Researcher: The surface in question spans helices, a glycine-rich loop and neighbouring strands on a K Homology domain-containing protein from Emiliania huxleyi. The binder is an antibody Fv.

The target sequence: PRVLKLLFPHNSCGVVMGRGGEFIRQLITATGASVRISQPSEMIVATQERVVTISGNVAAVDAAQDAIFQRM

The starting binder: VH: EVQLQQSGPELVKPGASVKVSCKASGYTFTDYEYYWVKQSHGKSLEWIGYIIAVRGHTSYNQKFKGKATLTVDKSSSTAFMHLNSLTSEDSAVYYCARRYSGRYSYIDYWGQGTSVTVSS VL: DIVLTQSPASLAVSLGQRATISCKASQSLDDDDDYTLNWYQQKPGQPPKLLIYAASNLASAIPARFSGSGSGTDFTLNIHPVQEEDAATYYCQQLSFDNVTFGGGTKLEIK

Backbone model:
């Protein structure tokens, strides 16, 4: 098991999630990774970043990270 | 015909547990995600959580973490919600529902609801 | 969490007239977080039924007398002309990846 936390600019999270969260949902289905994204109210104020947490086995987490960065 | 058939009403005592079932028919169960929603008498709807059927991935409303557990049985095309340590505040109608995911996302089909009554 | 505040809590409308229901979000539902705002109708003893999705799109098999509009924090459901079968409670709902909230509901009565 692995947990990866990424910091993304608040204004980029919509691209990562996709319309209605569709990209992230497809990603979970394809890789088996669990993905959570912090709420806008929990944003890191100093940098205006939100936390994306990816967890699962190593292969799942690696695949999910790659897909997210490829989408960016 | 898309259908979500929920298990029947439950009358239970405080401290007990209940498991509500939601059987899907008319489509491929594992292609969808299942939401659970609570509606207390005379009150609005509260989202409990959802489960992505193919992978078993869950997401919970913080209010219901520790109270509700969502599972699926792919072989019977059935989603389940387990509620533990029941109190009178858990008395409500509970709905399962299917999320449509396409160009737009919304909840397109709802089960008929399961009444849970907690009384001493 | 996003709070959705509906107004009015109840209204009574004559047959053939217009019912207007408001839903205000505690923060903007702009596309950058991919929130969607949906509307549901619920009659006593029945589950909710989808009317409008993504603020203004009419759901399948829903009559054209239902319409939705709005963006940002302010959303509106209109029913015109109101018919007998429209007596129900109406809920707005926001939906995102892992955040779902409902408004408090608006009860429509036909007078």
């Amino acid at each position: 098991p692995r947990v990866l936390k990424l910091l993304f600019p608040h204004n980029s999270c919509g691209v990562v999630m996709g319309r209605g969260g569709e990209f992230i949902r497809q990603l979970i289905t394809a890789t088996g990774a669990s993905v959570r994204i912090s709420q806008p109210s929990e944003m890191i104020v100093a940098t205006q970043e939100r936390v994306v947490t990816i967890s699962g086995n190593v292969a799942a987490v690696d695949a999910a990270q790659d897909a997210i960065f490829q989408r960016m | 015909e898309v259908q979500l058939q929920q298990s029947g009403p439950e009358l239970v005592k405080p401290g007990a547990s209940v498991k509500v079932s939601c059987k899907a028919s008319g489509y491929t169960f594992t292609d969808y995600e299942y939401y659970w929603v609570k509606q207390s008498h005379g009150k609005s709807l509260e989202w409990i959580g959802y489960i992505i059927a193919v992978r078993g991935h869950t997401s919970y409303n913080q209010k219901f973490k520790g109270k509700a557990t969502l599972t699926v049985d792919k072989s019977s095309s059935t989603a389940f919600m387990h509620l533990n340590s029941l109190t009178s505040e858990d008395s409500a109608v509970y709905y399962c529902a299917r999320r449509y995911s396409g160009r737009y996302s919304y909840i397109d089909y709802w089960g008929q609801g399961t009444s849970v009554t907690v009384s001493s | 969490d996003i709070v959705l505040t509906q107004s009015p809590a109840s209204l009574a409308v004559s047959l053939g007239q217009r019912a207007t229901i408001s839903c205000k979000a505690s923060q903007s539902l702009d596309d950058d977080d991919d929130y969607t705002l949906n509307w549901y109708q619920q009659k006593p003893g029945q589950p909710p039924k989808l009317l409008i999705y993504a603020a203004s799109n009419l759901a399948s098999a829903i009559p054209a007398r239902f319409s939705g509009s709005g963006s940002g924090t302010d959303f509106t459901l209109n029913i015109h002309p109101v018919q007998e079968e429209d007596a129900a409670t109406y809920y707005c709902q926001q939906l995102s990846f892992d955040n779902v909230t409902f408004g408090g509901g608006t009860k429509l009565e036909i007078k």

Modeller: All structures and outcomes here are computed rather than measured, so real binding may differ. H: and L: mark the binder's heavy and light chains, each numbered sequentially, and target residues have no prefix. Each candidate is compared with the reference, the best design so far.

Researcher: What happens with Y to D at position H:50, in CDR-H2?

Modeller: The starting binder has no reliable placement on the target, so the partners of H:Y50 are unknown. The candidate is predicted to bind more weakly. Its placement is also uncertain, so contacts cannot explain the cost of trading a ring for a small acid.

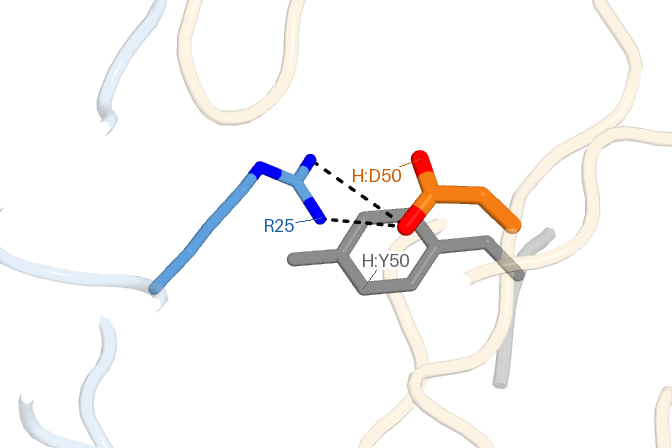
Y to D at position H:50 is shown with R25, with the old side chain gray, the new one orange and the target blue. These views use one predicted model apiece and draw its polar contacts as dashes; the text counts only contacts that most of the models share.

Researcher: And R to E at position H:55, S to G at H:105 and S to N at L:96?

Modeller: Again, the original contacts are unknown. Predicted binding is weaker. The substitutions reverse a charge, free the backbone and enlarge a polar side chain, but without a dependable structure none can be singled out.

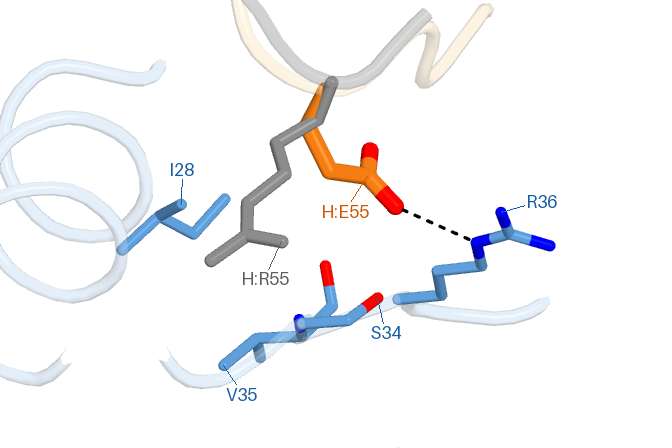
R to E at position H:55 appears with I28, S34, V35 and R36, with the old binder overlaid on the new pose.

Researcher: What about E to Y at position H:33, R to Y at H:99 and Y to W at L:35?

Modeller: These residues have no trustworthy starting contacts either. This candidate is expected to bind more weakly. Two charges give way to rings and another ring grows, but the placement stays unresolved, as does the cause.

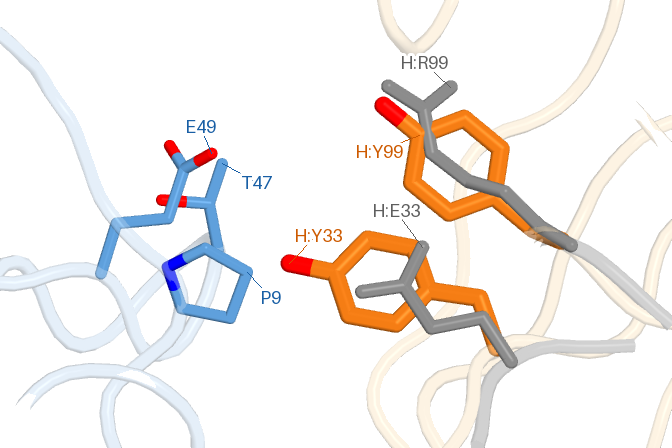
E to Y at position H:33 and R to Y at H:99 appear with P9, T47 and E49, with the old binder overlaid on the new pose.

Researcher: Take R to T at position H:55, Y to F at L:35 and N to T at L:99.

Modeller: What the originals touch is uncertain, and the prediction is weaker binding. No clear arrangement emerges to show whether the missing charge, ring hydroxyl or amide matters.

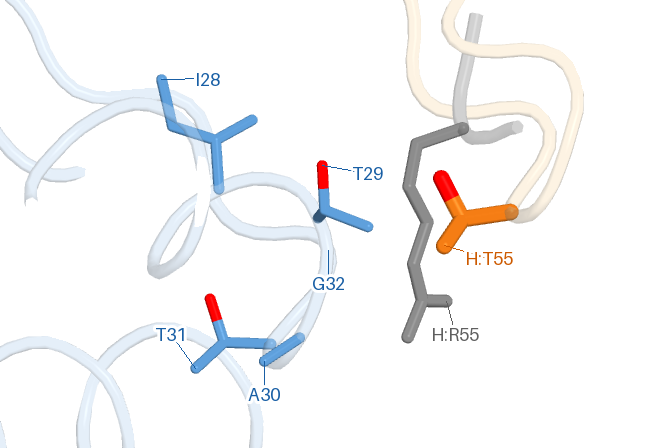
R to T at position H:55 is shown with I28 through G32.

Researcher: How does H to N at position H:57 fare?

Modeller: The histidine's partners cannot be assigned. With asparagine, the design is predicted to bind more weakly. The ring's bulk may be useful, but there are no reliable contacts to support that inference.

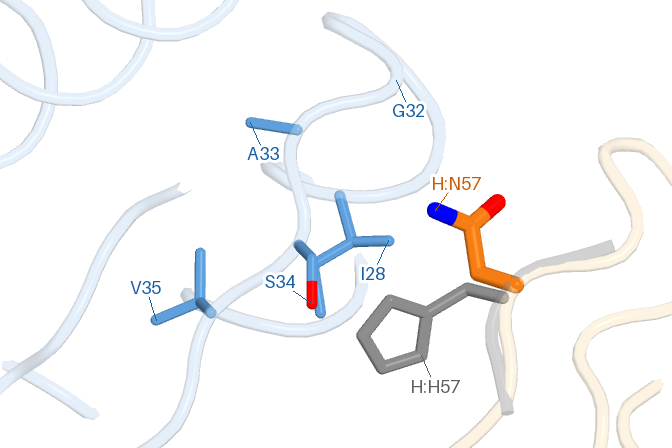
H to N at position H:57 is shown with I28 and G32 through V35.

Researcher: And F to Y at position L:97, in CDR-L3?

Modeller: The phenylalanine's surroundings are likewise unsettled. Predicted binding is about the same. The added hydroxyl brings no definite placement, and the starting design remains the reference.

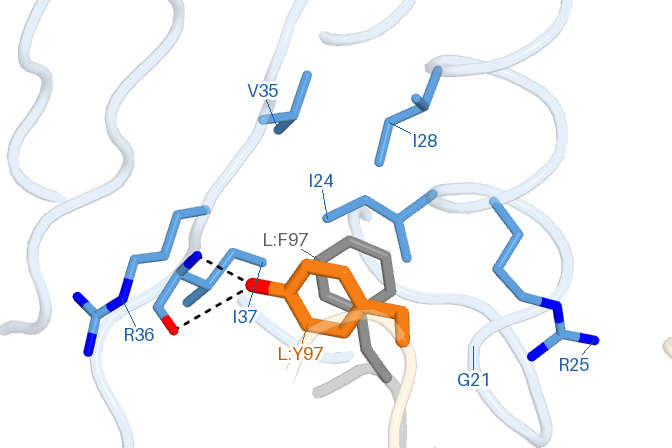
F to Y at position L:97 is shown with target residues including I24, R25, I28 and V35.

Researcher: What does G to T at position H:102, in CDR-H3, do?

Modeller: The glycine has no assignable contacts. This candidate is predicted to bind more tightly and becomes the reference. The binder now has a credible placement, with the backbone of H:T102 hydrogen bonding to Q26 on a target helix. Since that bond uses the main chain, threonine may help by shaping the loop.

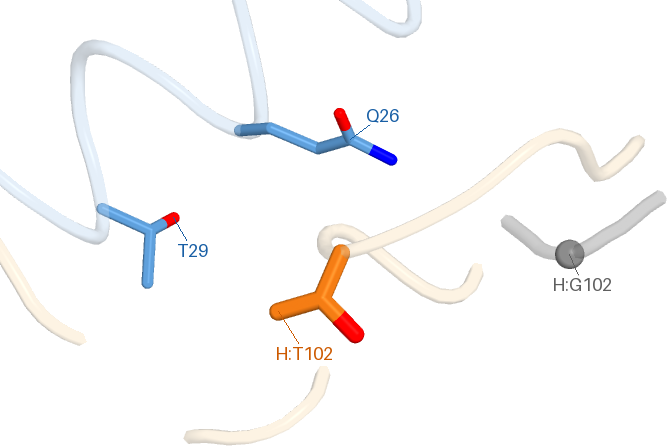
G to T at position H:102 appears with Q26 and T29, with the old binder overlaid on the new pose.

Researcher: What about D to Q at position L:98?

Modeller: The backbone of L:D98 hydrogen bonds to Q39. Glutamine gives tighter predicted binding and is carried forward. It lies against R36 and I37 and bonds to the I37 backbone, while L:F97 loses its contact with I37. The longer, neutral amide probably suits the exposed main chain of this strand.

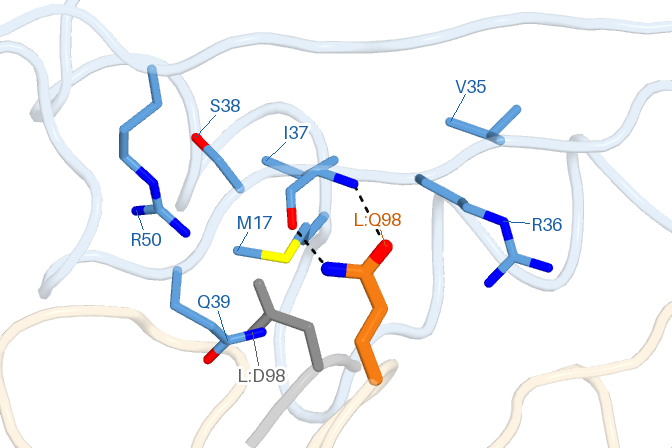
D to Q at position L:98 is shown with target residues including R36, I37 and Q39.

Researcher: Consider H to F at position H:57, S to E at H:59 and Y to H at H:104.

Modeller: In the reference, H:H57 rests against I28 and S34 and hydrogen bonds to S34. H:S59 has no lasting partner, and H:Y104 grazes E22. The combination is predicted to bind more tightly, making it the reference.

H:F57 gives up the hydrogen bond but covers I28, S34 and R36. H:E59 forms a salt bridge with R36, which L:Q98 stops touching. H:H104 meets R19, and its backbone bonds to E22. Broader packing and charge pairing could both help, but their shares cannot be separated.

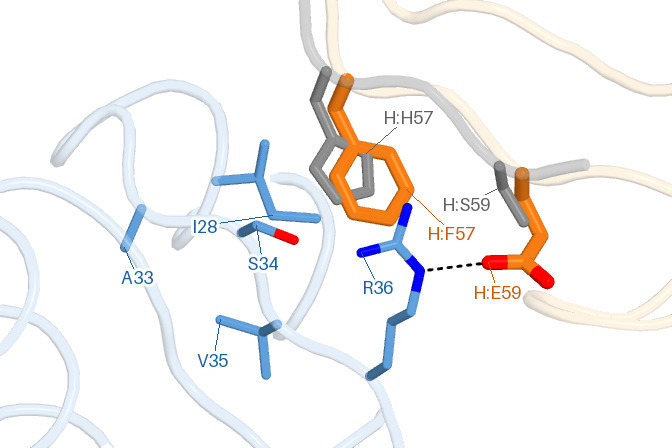
H to F at position H:57 and S to E at H:59 are shown with I28 and A33 through R36.

Researcher: What comes of E to S at position H:59, T to G at H:102 and D to Y at L:32?

Modeller: H:E59 pairs with R36, H:T102 bonds to Q26 and touches T29, and L:D32, in CDR-L1, only brushes G14. This candidate is expected to bind more tightly, and all three substitutions enter the reference.

The restored serine and glycine make only glancing contact, while L:Y32 settles against H10 and N11. Around R25, H:R99 gains packing, and H:S105 and the H:Y100 backbone gain hydrogen bonds. H:Y35 loses its bond to R25, and H:H104 leaves R19. The new aromatic contact and the rearrangement may outweigh the losses, though no substitution is isolated. Evidently the modelled interface can do without H:E59 and H:T102.

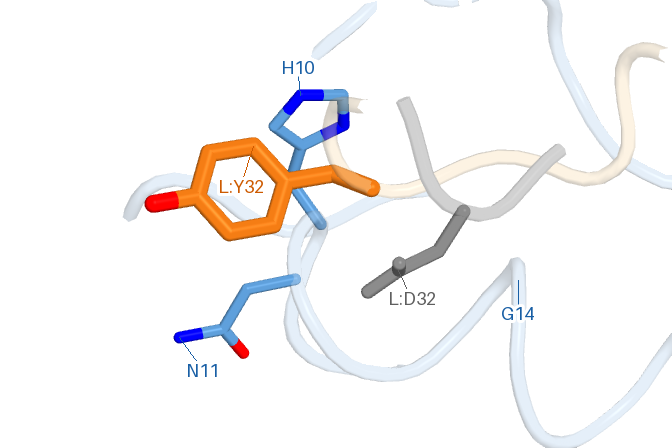
D to Y at position L:32 is shown with H10, N11 and G14.

Researcher: And S to G at position H:105 by itself?

Modeller: The serine hydrogen bonds to R25. Without it, predicted binding is weaker. Glycine holds no steady partner, the backbone bonds from H:Y100 to R25 and H:H104 to E22 disappear, and L:D34 leaves R19. H:R55 gains contact with I28, but H:R103 approaches the similarly positive R19. The hydroxyl probably both holds R25 and helps organize CDR-H3.

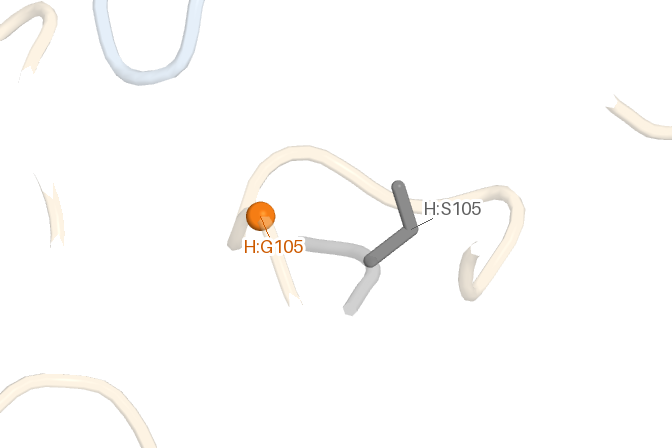
S to G at position H:105 appears with the old binder overlaid on the new pose and no target residue near enough to draw.

Researcher: How about D to S at position L:33?

Modeller: The aspartate sits against M17 and forms a salt bridge with R50. Predicted binding is essentially unchanged, so the reference stays. Serine only skims G14 and R19, while L:Y32 loses H10 and L:D34 loses R19. However, L:D31 gains a salt bridge with R19, which suggests that this acidic loop can offset one lost charge pair with another.

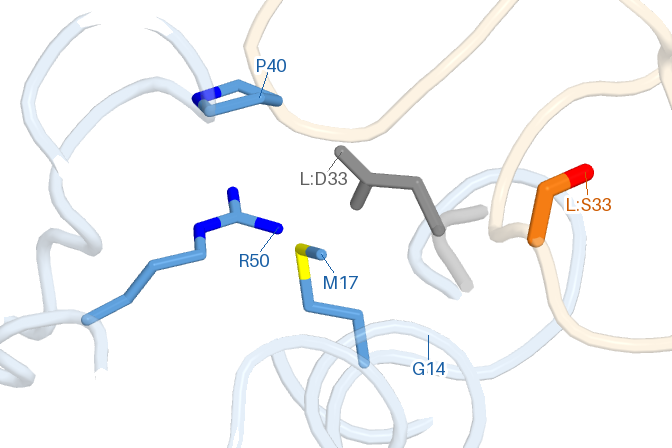
D to S at position L:33 is shown with G14, M17, P40 and R50.

Researcher: Take R to Y at position H:55, S to P at H:59 and Y to W at L:35.

Modeller: H:R55 hydrogen bonds to the backbones of T29 and A30 and lies against T29 and G32. H:S59 grazes R36, and the L:Y35 backbone bonds to R19. The candidate is predicted to bind far more weakly.

H:Y55 keeps the packing without the bonds, H:P59 still grazes R36, and L:W35 loses the R19 bond and merely brushes G20. L:Y32 also leaves H10. Arginine suits the free carbonyls at a helix end, so its removal may matter, although proline's rigidity or tryptophan's bulk could too.

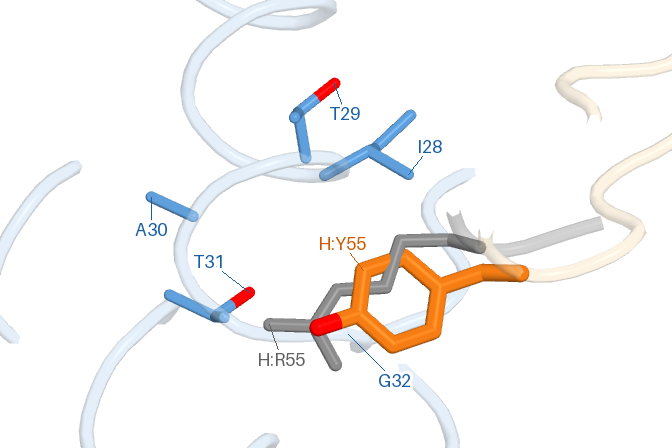
R to Y at position H:55 is shown with I28 through G32.

Researcher: What about R to N at position H:55, H to Y at H:104 and Y to D at L:32?

Modeller: H:R55 holds that helix end, the H:H104 backbone bonds to E22, and L:Y32 covers H10 and N11. Much weaker binding is predicted.

H:N55 bonds to the I28 backbone instead, H:Y104 hardly reaches R19, and L:D32 makes a main-chain bond with G14. H:I52 loses I28, and H:R103 nears the like charge of R19. R25 regains its bond with H:Y35 but loses those with H:Y100 and H:S105. The cost probably reflects disruption across several loops.

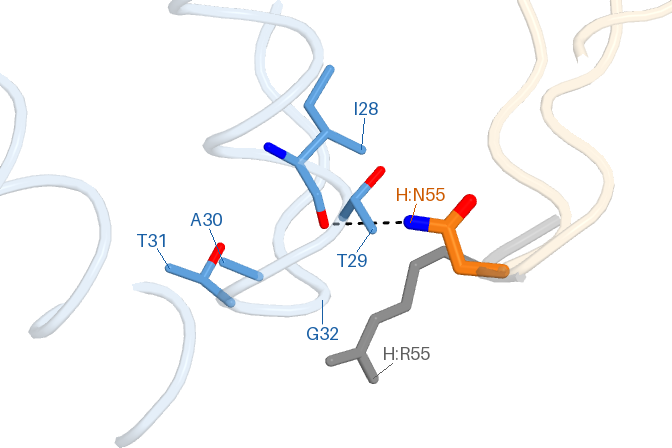
R to N at position H:55 is shown with I28 through G32.

Researcher: And R to E at position H:55, Y to F at L:32 and D to T at L:33?

Modeller: H:R55 grips T29 and A30, L:Y32 meets H10 and N11, and L:D33 engages M17 and R50. This design is expected to bind far more weakly.

H:E55 touches I28 and G32 without hydrogen bonding, L:F32 lies against H10 and P40, and L:T33 skims G14, V15 and R19. L:D34 loses R19. Glutamate cannot donate bonds to carbonyls, and serine at L:33 is tolerated, so H:55 is a plausible cause, though unproven.

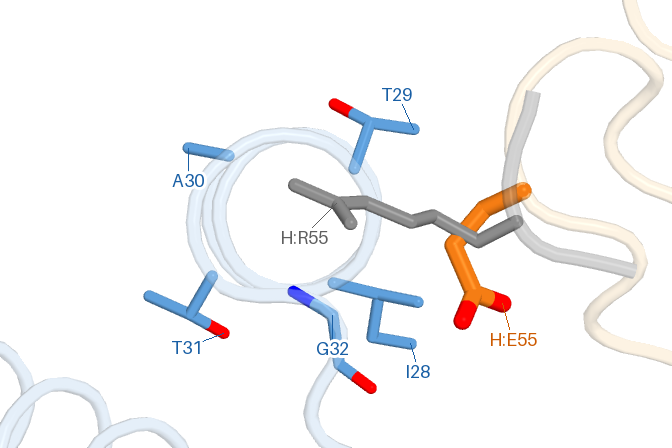
R to E at position H:55 is shown with I28 through G32.

Researcher: What happens with Y to P at position H:35, V to Q at H:54 and S to N at H:105?

Modeller: H:Y35 lightly touches R25, H:V54 rests on T29, and H:S105 bonds to R25. Predicted binding is much weaker.

H:P35 has no stable contact, H:Q54 retains T29, and H:N105 bonds to the G20 backbone. H:R99 loses both G20 and R25, and H:Y100 loses its R25 bond, although H:S101 picks up R25 and H:R55 meets I28. Asparagine may redirect CDR-H3, or proline may distort its support.

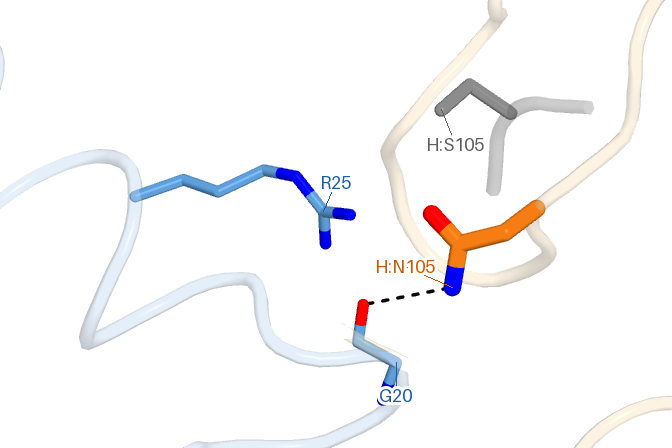
S to N at position H:105 appears with G20 and R25, with the old binder overlaid on the new pose.

Researcher: Which design comes out best overall?

Modeller: The current reference, which has a confidently modelled interface and is predicted to bind far more tightly than the start. It carries H to F at position H:57, Y to H at H:104, D to Y at L:32 and D to Q at L:98.

Its sequence: VH: EVQLQQSGPELVKPGASVKVSCKASGYTFTDYEYYWVKQSHGKSLEWIGYIIAVRGFTSYNQKFKGKATLTVDKSSSTAFMHLNSLTSEDSAVYYCARRYSGRHSYIDYWGQGTSVTVSS VL: DIVLTQSPASLAVSLGQRATISCKASQSLDDYDDYTLNWYQQKPGQPPKLLIYAASNLASAIPARFSGSGSGTDFTLNIHPVQEEDAATYYCQQLSFQNVTFGGGTKLEIK

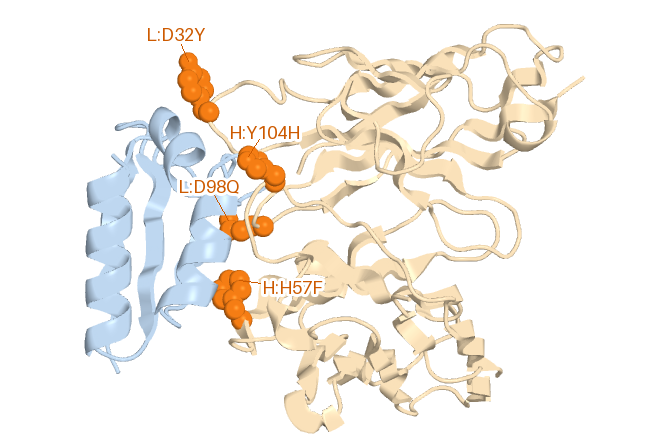
The whole final complex shows the target in pale blue, the binder in pale orange and the side chains that differ from the start as orange spheres.

Researcher: What does this target want from a binder?

Modeller: The predictions favor surrounding R25 with an acid at H:33 for a salt bridge, a small hydroxyl at H:105 and the backbone of H:Y100. Nearby, they favor nonpolar packing: H:I52, H:F57 and L:F97 meet I28, and L:F97 also reaches M17, I24 and V35. Tyrosine at L:32 extends the coverage to H10 and N11.

Exposed target backbone appears to want hydrogen bond donors: glutamine at L:98 for I37, arginine at H:99 for G20, and arginine at H:55 for T29 and A30. The salt bridges from H:59 and L:33 look dispensable.

The predictions argue against glycine at H:105 and, less directly, asparagine there. They also favor keeping H:R55, since every candidate replacing it is predicted to bind more weakly, although each carries other substitutions too.